# Editing a minibinder against a KTSC domain-containing protein

The target is a KTSC domain-containing protein from an unclassified Cetobacterium.

Target sequence: MIKLNFRKIDKSPVENIYYYKEDETLLVELKSSLIYMCHDVPFDNIMDILKVIESGEDPISTIKKFNPIII

Starting binder: NKEEELKRIIKIAKLFIKMLKELGEIIAELKEEEETETETETETETKRQKVKNILSFIKRIFIKLVRRVGGISDKEAEAMFEEVLAAA

A model of the two together, with the target as the first chain:
């Protein structure tokens, strides 16, 4: 499991991002304490999600495309 | 939908098992590094911090999982987590 670093933006809902490269599992922990678990997320898509977060756009819409399980 | 919720719980449990396995592997690496002194103190401290981060994240997921399944309080979920750690 790799904790991904990204530029934090005060209005972003995202607190932490974790990724398992071996099985392509993405974990997004929100400041609200919700955790989105996404399966079958290629690394190229991870880079796109990071760009969305750092741009100040809403990352939840992008994450939802991967049919997350909310924990 | 009860069947769909059970499938989600199973996926969360599989994630939990994967994180425990990774934690065990990192702890084994730390023991080996301490015995052979082949890594720098900075590299060893980085792995210790990774253990702390994984354990903290595992605890947060465990609490959410038992609340989802059993409807128990946060206090009860924390007590259960401590019992699981003691057994490991």
């Amino acid at each position: 499991m790799i904790k991904l670093n990204f530029r934090k933006i005060d209005k972003s809902p995202v607190e932490n991002i974790y990724y398992y490269k071996e099985d392509e599992t993405l974990l997004v922990e929100l400041k609200s304490s919700l955790i989105y678990m996404c399966h079958d997320v290629p690394f190229d898509n991870i880079m796109d999600i990071l760009k969305v977060i750092e741009s100040g756009e809403d990352p939840i819409s992008t994450i939802k495309k991967f049919n997350p399980i909310i924990i | 939908n009860k069947e769909e919720e059970l499938k989600r719980i199973i996926k969360i449990a599989k994630l939990f098992i994967k994180m425990l396995k990774e934690l065990g592997e990192i702890i084994a690496e730390l023991k080996e590094e301490e015995e052979t002194e082949t890594e720098t103190e900075t590299e060893t401290e980085t792995k210790r911090q990774k253990v702390k981060n994984i354990l903290s994240f595992i605890k947060r997921i465990f609490i959410k999982l038992v609340r989802r399944v059993g409807g128990i309080s946060d206090k009860e979920a924390e007590a259960m987590f401590e019992e699981v750690l003691a057994a490991a």

All structures and outcomes here are computed predictions, untested by experiment.

## Step 1: K18→Y, F57→L, R60→V

In the starting binder, our first template, K18 and R60 form salt bridges with target D23 and E29, while F57 lies against target M1, Y18, L27 and I35. With these edits, the binder is predicted to end up binding worse. The variant cannot be placed reliably, so the loss of both salt bridges is only a plausible cause.

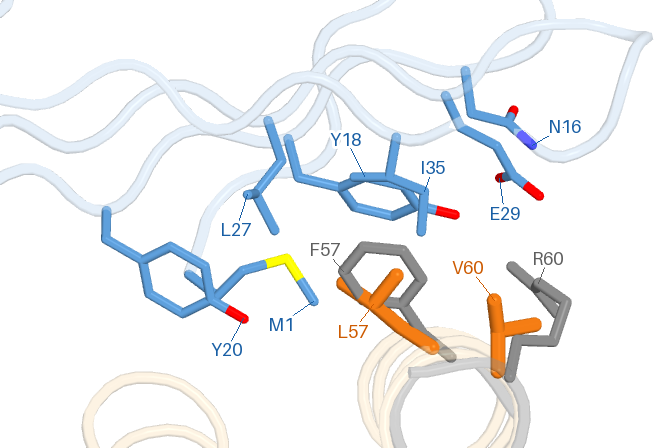
F57→L and R60→V near target Y18, L27 and E29, with old side chains gray, new ones orange and target residues blue. Only one of the repeated predictions is pictured each time, with dashes for its possible hydrogen bonds; the text counts only contacts that most of the models share.

## Step 2: R8→S, K11→E, I12→L, K18→V

Binder R8, K11 and I12 gather around target I69, and K18 reaches target Y20 and D23. In this variant, modelled binding is about as strong as in the template, which stays. S8 hydrogen-bonds to the target's I70 backbone and E11 to its H39, perhaps offsetting the lost salt bridge and looser packing around target Y20.

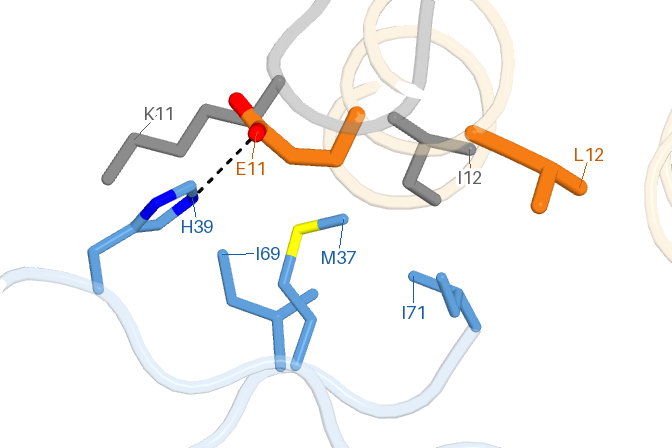
K11→E and I12→L beside target M37, H39, I69 and I71.

## Step 3: T44→I, N53→D

Both residues sit on the binder's second helix, without steady target contact. The pair is predicted to help binding and enters the template. D53 only grazes target K3, though their opposite charges may attract. I44 stays clear of the target, and the two contributions cannot be separated.

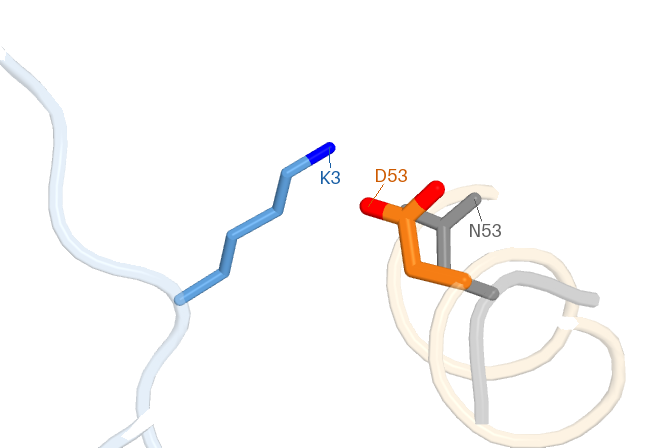
N53→D near target K3.

## Step 4: K18→Y, E22→F

On the first helix, K18 pairs with target D23, and E22 hydrogen-bonds to the target's M1 backbone and Y20. These edits hurt computed binding badly, and no dependable pose emerges. Aromatic rings probably suit this polar patch poorly: tyrosine lacks the charge, and phenylalanine cannot make the hydrogen bonds.

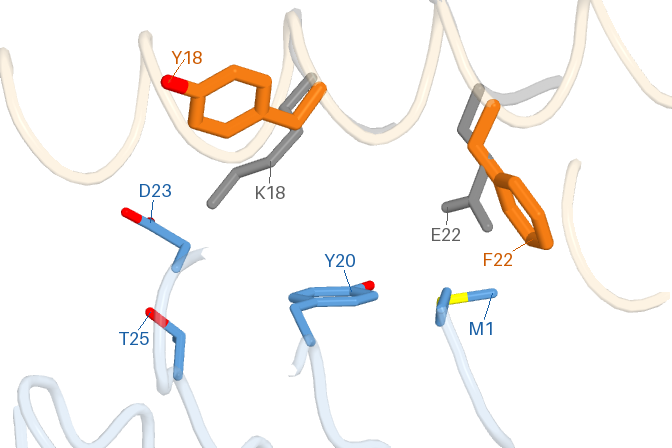
K18→Y and E22→F near target M1, Y20 and D23.

## Step 5: E22→D, R68→V

Binder E22 holds target M1 and Y20, while R68 hydrogen-bonds to the target's I70 backbone. Under these edits, predicted affinity moves downward. D22 keeps its hydrogen bonds, but V68 loses touch with the target. Either that loss or the shorter reach of aspartate could be responsible.

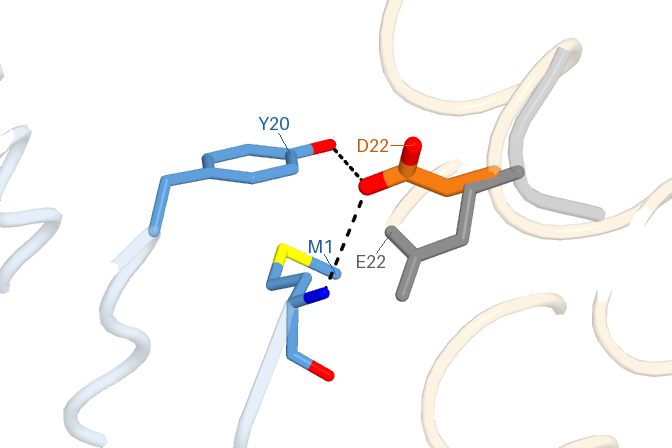
E22→D beside target M1 and Y20.

## Step 6: R8→N, L15→Y, K18→L, I61→R

Binder L15 nestles among target Y20, L27 and M37. R8 meets target I69, K18 pairs with target D23, and I61 brushes target I35. Expected binding goes down sharply. With the placement uncertain, I can only suggest crowding by Y15 or an awkward charge at position 61.

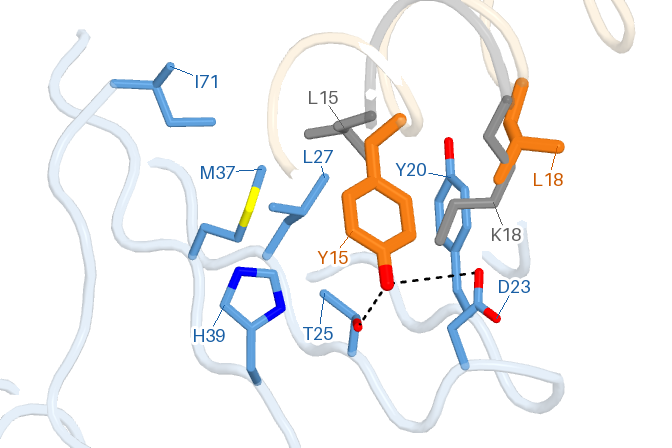
L15→Y and K18→L near target Y20, D23, L27 and M37.

## Step 7: R8→E, K18→Y, E22→K, F57→G

Binder R8 rests on target I69, K18 and E22 engage target D23, Y20 and M1, and F57 covers a hydrophobic patch. The binder ends up with far worse predicted binding and no trustworthy pose. Reversed charges could disrupt the polar contacts, while glycine removes packing and tends to loosen helices.

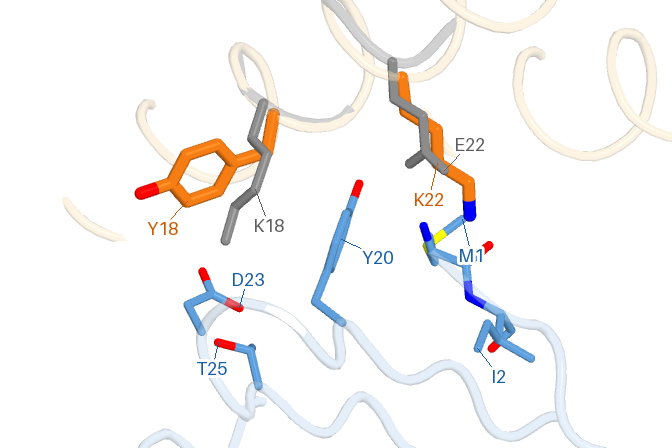
K18→Y and E22→K near target M1, Y20 and D23, with the variant laid onto the template's pose.

## Step 8: L15→R, F57→L, A88→V

Binder L15 touches target Y20, L27 and M37, and F57 touches target M1, Y18, L27 and I35. The terminal A88 has no steady partner. In this variant, modelled binding is stronger than in the template, and all three edits carry forward.

R15 still lies along target Y20 and M37, adding a salt bridge to target D23 and a hydrogen bond to target T25. Arginine seems suited here because its stem covers hydrophobic surface while its tip reaches polar partners. L57 retains target M1 and Y18, and binder K50 now engages M1, so the credit may be shared.

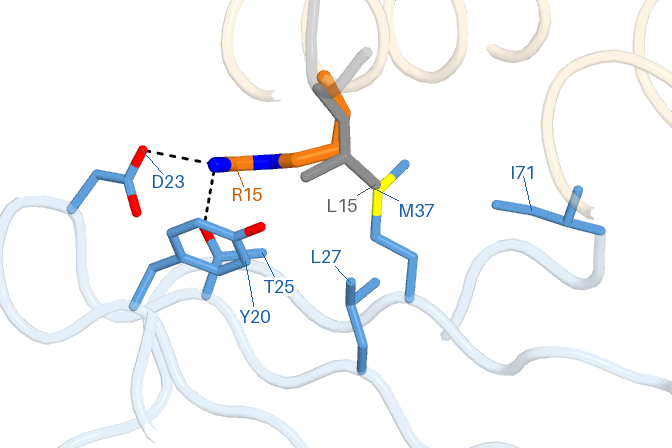
L15→R among target Y20, D23, T25 and M37.

## Step 9: R15→E, M19→L, L57→F, R60→Y

Binder R15 and R60 pair with target D23 and E29, M19 skims target Y20, and L57 meets target M1 and Y18. These edits are predicted to hinder binding severely. The pose is unresolved, but a likely cause is removing both salt bridges and putting an acid near target D23.

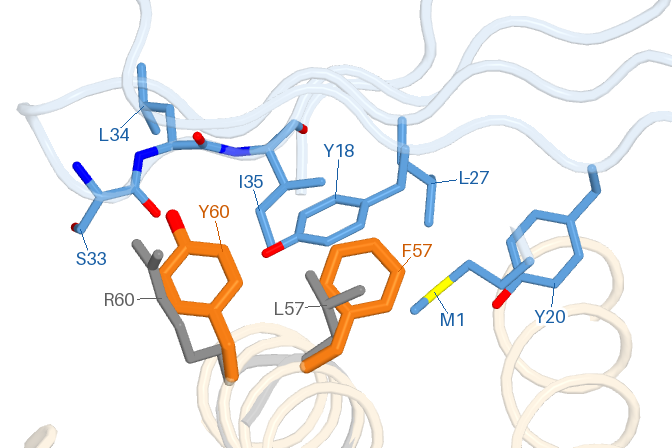
R60→Y and L57→F near target Y18, S33 and I35, with the variant laid onto the template's pose.

## Step 10: K11→S, R15→V, E22→D, K50→M

Binder K11 leans on target H39 and I69, R15 reaches target D23 and T25, and E22 and K50 both grip target M1. The combination hurts computed binding. S11 hydrogen-bonds to target H39 and D22 still holds the M1 backbone, but V15 touches only target M37 and M50 disengages. Losing the arginine's polar contacts is my main suspect.

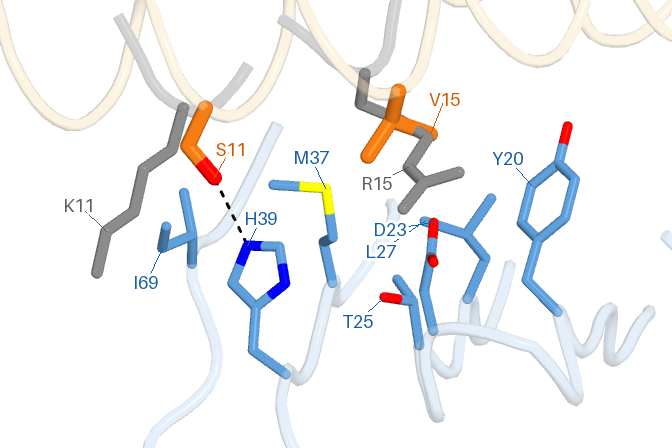
R15→V and K11→S near target D23, T25, M37 and H39.

## Step 11: R8→L, K18→R, E22→L, K50→H

Binder R8 contacts target I69, K18 pairs with target D23, and E22 and K50 hydrogen-bond to the target's M1 backbone. Under these edits, predicted affinity falls. L8 and R18 keep the old partners, but L22 offers only nonpolar contact with target M1 and Y20, and H50 makes no steady contact. The missing hydrogen bonds to the target's N-terminal residue may explain the drop.

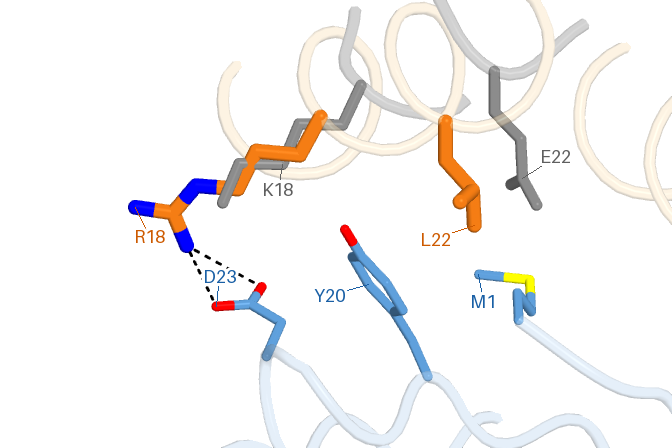
E22→L and K18→R beside target M1, Y20 and D23.

## Step 12: K11→S, I27→R, E39→G, K50→H

Binder K11 lies against target H39 and I69, and K50 holds target M1. I27, on the first helix, and E39, in a loop, have no steady target partners. Expected binding goes up, and this becomes the template.

S11 hydrogen-bonds to target H39, and H50 rests on target M1. Both edits also appeared in weaker variants, though those changed E22 too. R27 and G39 remain off the interface, and the contacts do not clearly explain the gain.

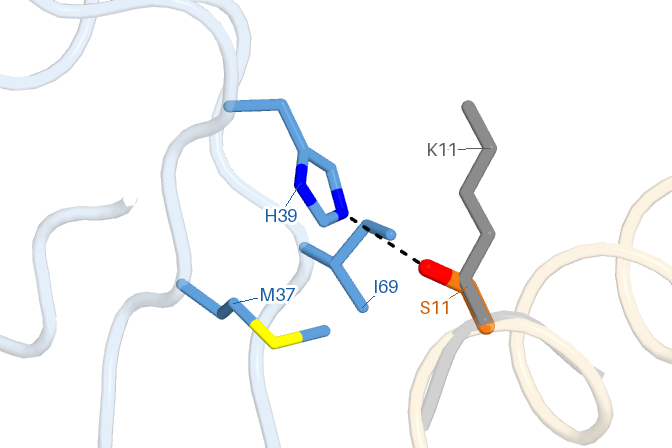
K11→S near target M37, H39 and I69.

## Step 13: I12→Y, D74→E

Binder I12 sits against target I69 and I71, while D74, on the third helix, is outside the interface. These edits are predicted to help binding, and both are kept.

Y12 spreads across target I35, M37, I69 and I71 and hydrogen-bonds to the backbone at I35, M37 and I69. Tyrosine plausibly fits because its ring covers hydrophobic side chains while its hydroxyl finds backbone partners. E74 makes no steady contact, so Y12 is the likelier contributor.

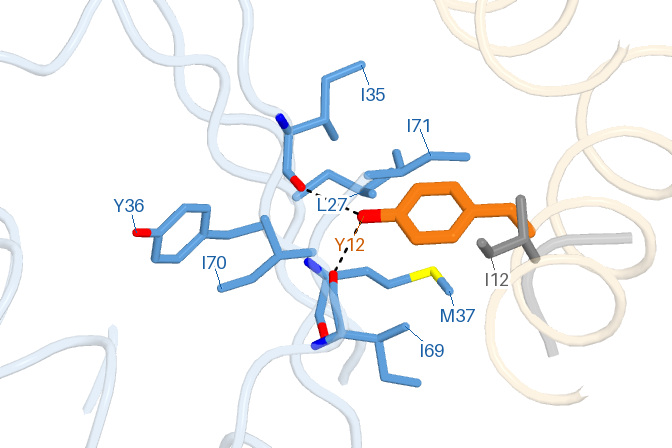
I12→Y among target I35, M37, I69 and I71.

## Step 14: Y12→I, E22→D

Binder Y12 spans the target strands carrying I35 and I69, and E22 hydrogen-bonds to target M1 and Y20. The binder ends up binding worse in the prediction. I12 reaches only target I69 and I71, and D22 hardly meets its partners. Both retreats probably cost something.

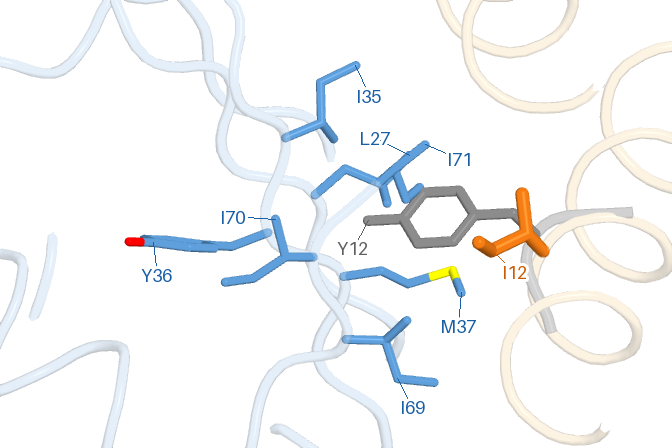
Y12→I near target I35, M37, I69 and I71.

## Step 15: Y12→I, E22→D, V84→I

The same edits at those two interface positions are joined by one at V84, a third-helix residue without steady target contact. Modelled binding is weaker than in the template. I12 lacks the tyrosine's backbone hydrogen bonds, D22 bonds only to target Y20, and I84 adds no contact that might compensate.

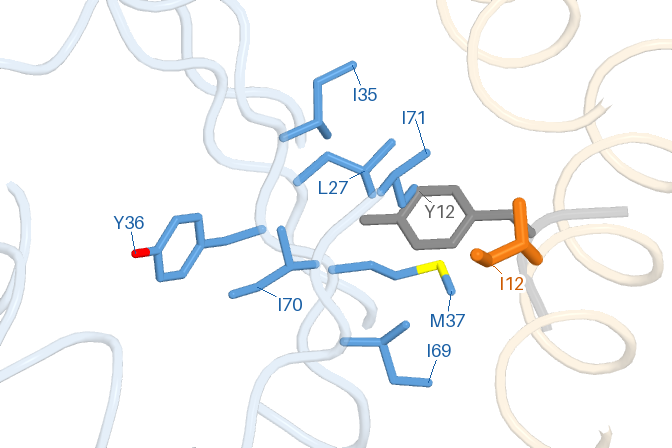
Y12→I beside target I35, M37, I69 and I71.

## Step 16: D53→F, K64→Q

In the template, D53 forms a salt bridge with target K3, while K64 hydrogen-bonds to the target's S33 backbone and lies across its I35 and I71. These edits hurt predicted binding greatly. The pose shifts: F53 settles on target M1 and Y18, Q64 keeps only target I71, and Y12 loses its hydrogen bonds to target I35 and M37. The two charged residues may have helped hold the binder in register.

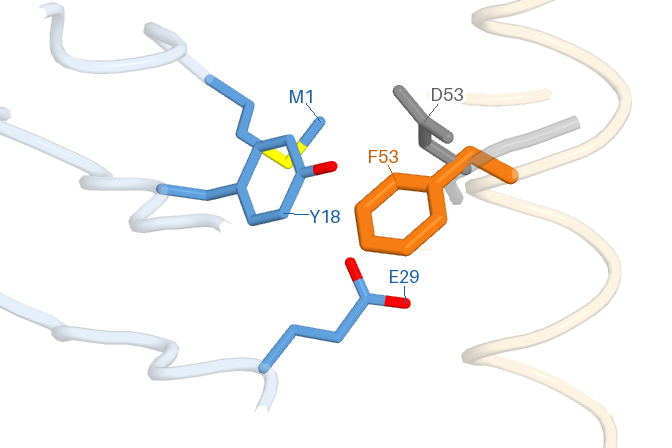
D53→F near target M1, Y18 and E29, with the old binder laid onto the new pose.

## The final design

The best design comes from step 13 and is predicted to bind far better than the start. It carries K11→S, I12→Y, L15→R, I27→R, E39→G, T44→I, K50→H, N53→D, F57→L, D74→E and A88→V.

Final binder: NKEEELKRIISYAKRFIKMLKELGEIRAELKEEEETETGTETEIETKRQHVKDILSLIKRIFIKLVRRVGGISEKEAEAMFEEVLAAV

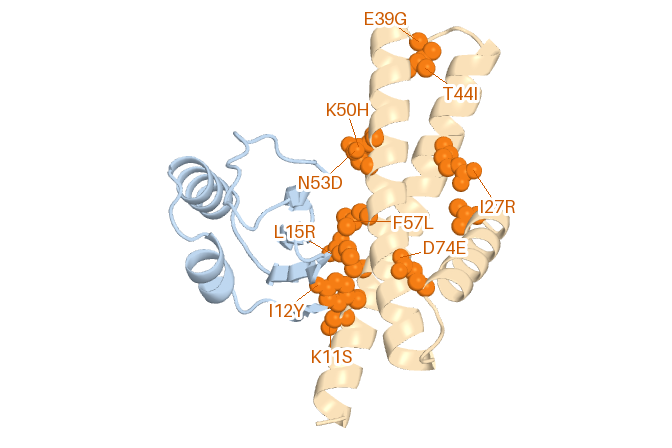
The final complex, with the target pale blue, the binder pale orange and side chains that differ from the start as orange spheres.

## What this target wants

The predictions favor side chains that cover the target's hydrophobic strands while reaching a polar partner. On the binder's first helix, that means tyrosine at 12 for target I35, M37 and I69, and arginine at 15 for target Y20, D23 and T25. Glutamate at 22 holds target M1 and Y20, and every variant replacing it fares worse. K18 also pairs with target D23, although one variant does about as well without it.

On the second helix, the favored design matches D53 with target K3, R60 with target E29 and K64 with the target's S33 backbone. Leucine suffices at 57, and H50 and I54 cover target M1.

The predictions disfavor combinations that shorten E22 or remove its negative charge, put valine, glutamate or tyrosine at 15 or tyrosine at 18, or strip the charges from 53, 60 and 64. Since every step changes several residues, each single-position preference remains an inference.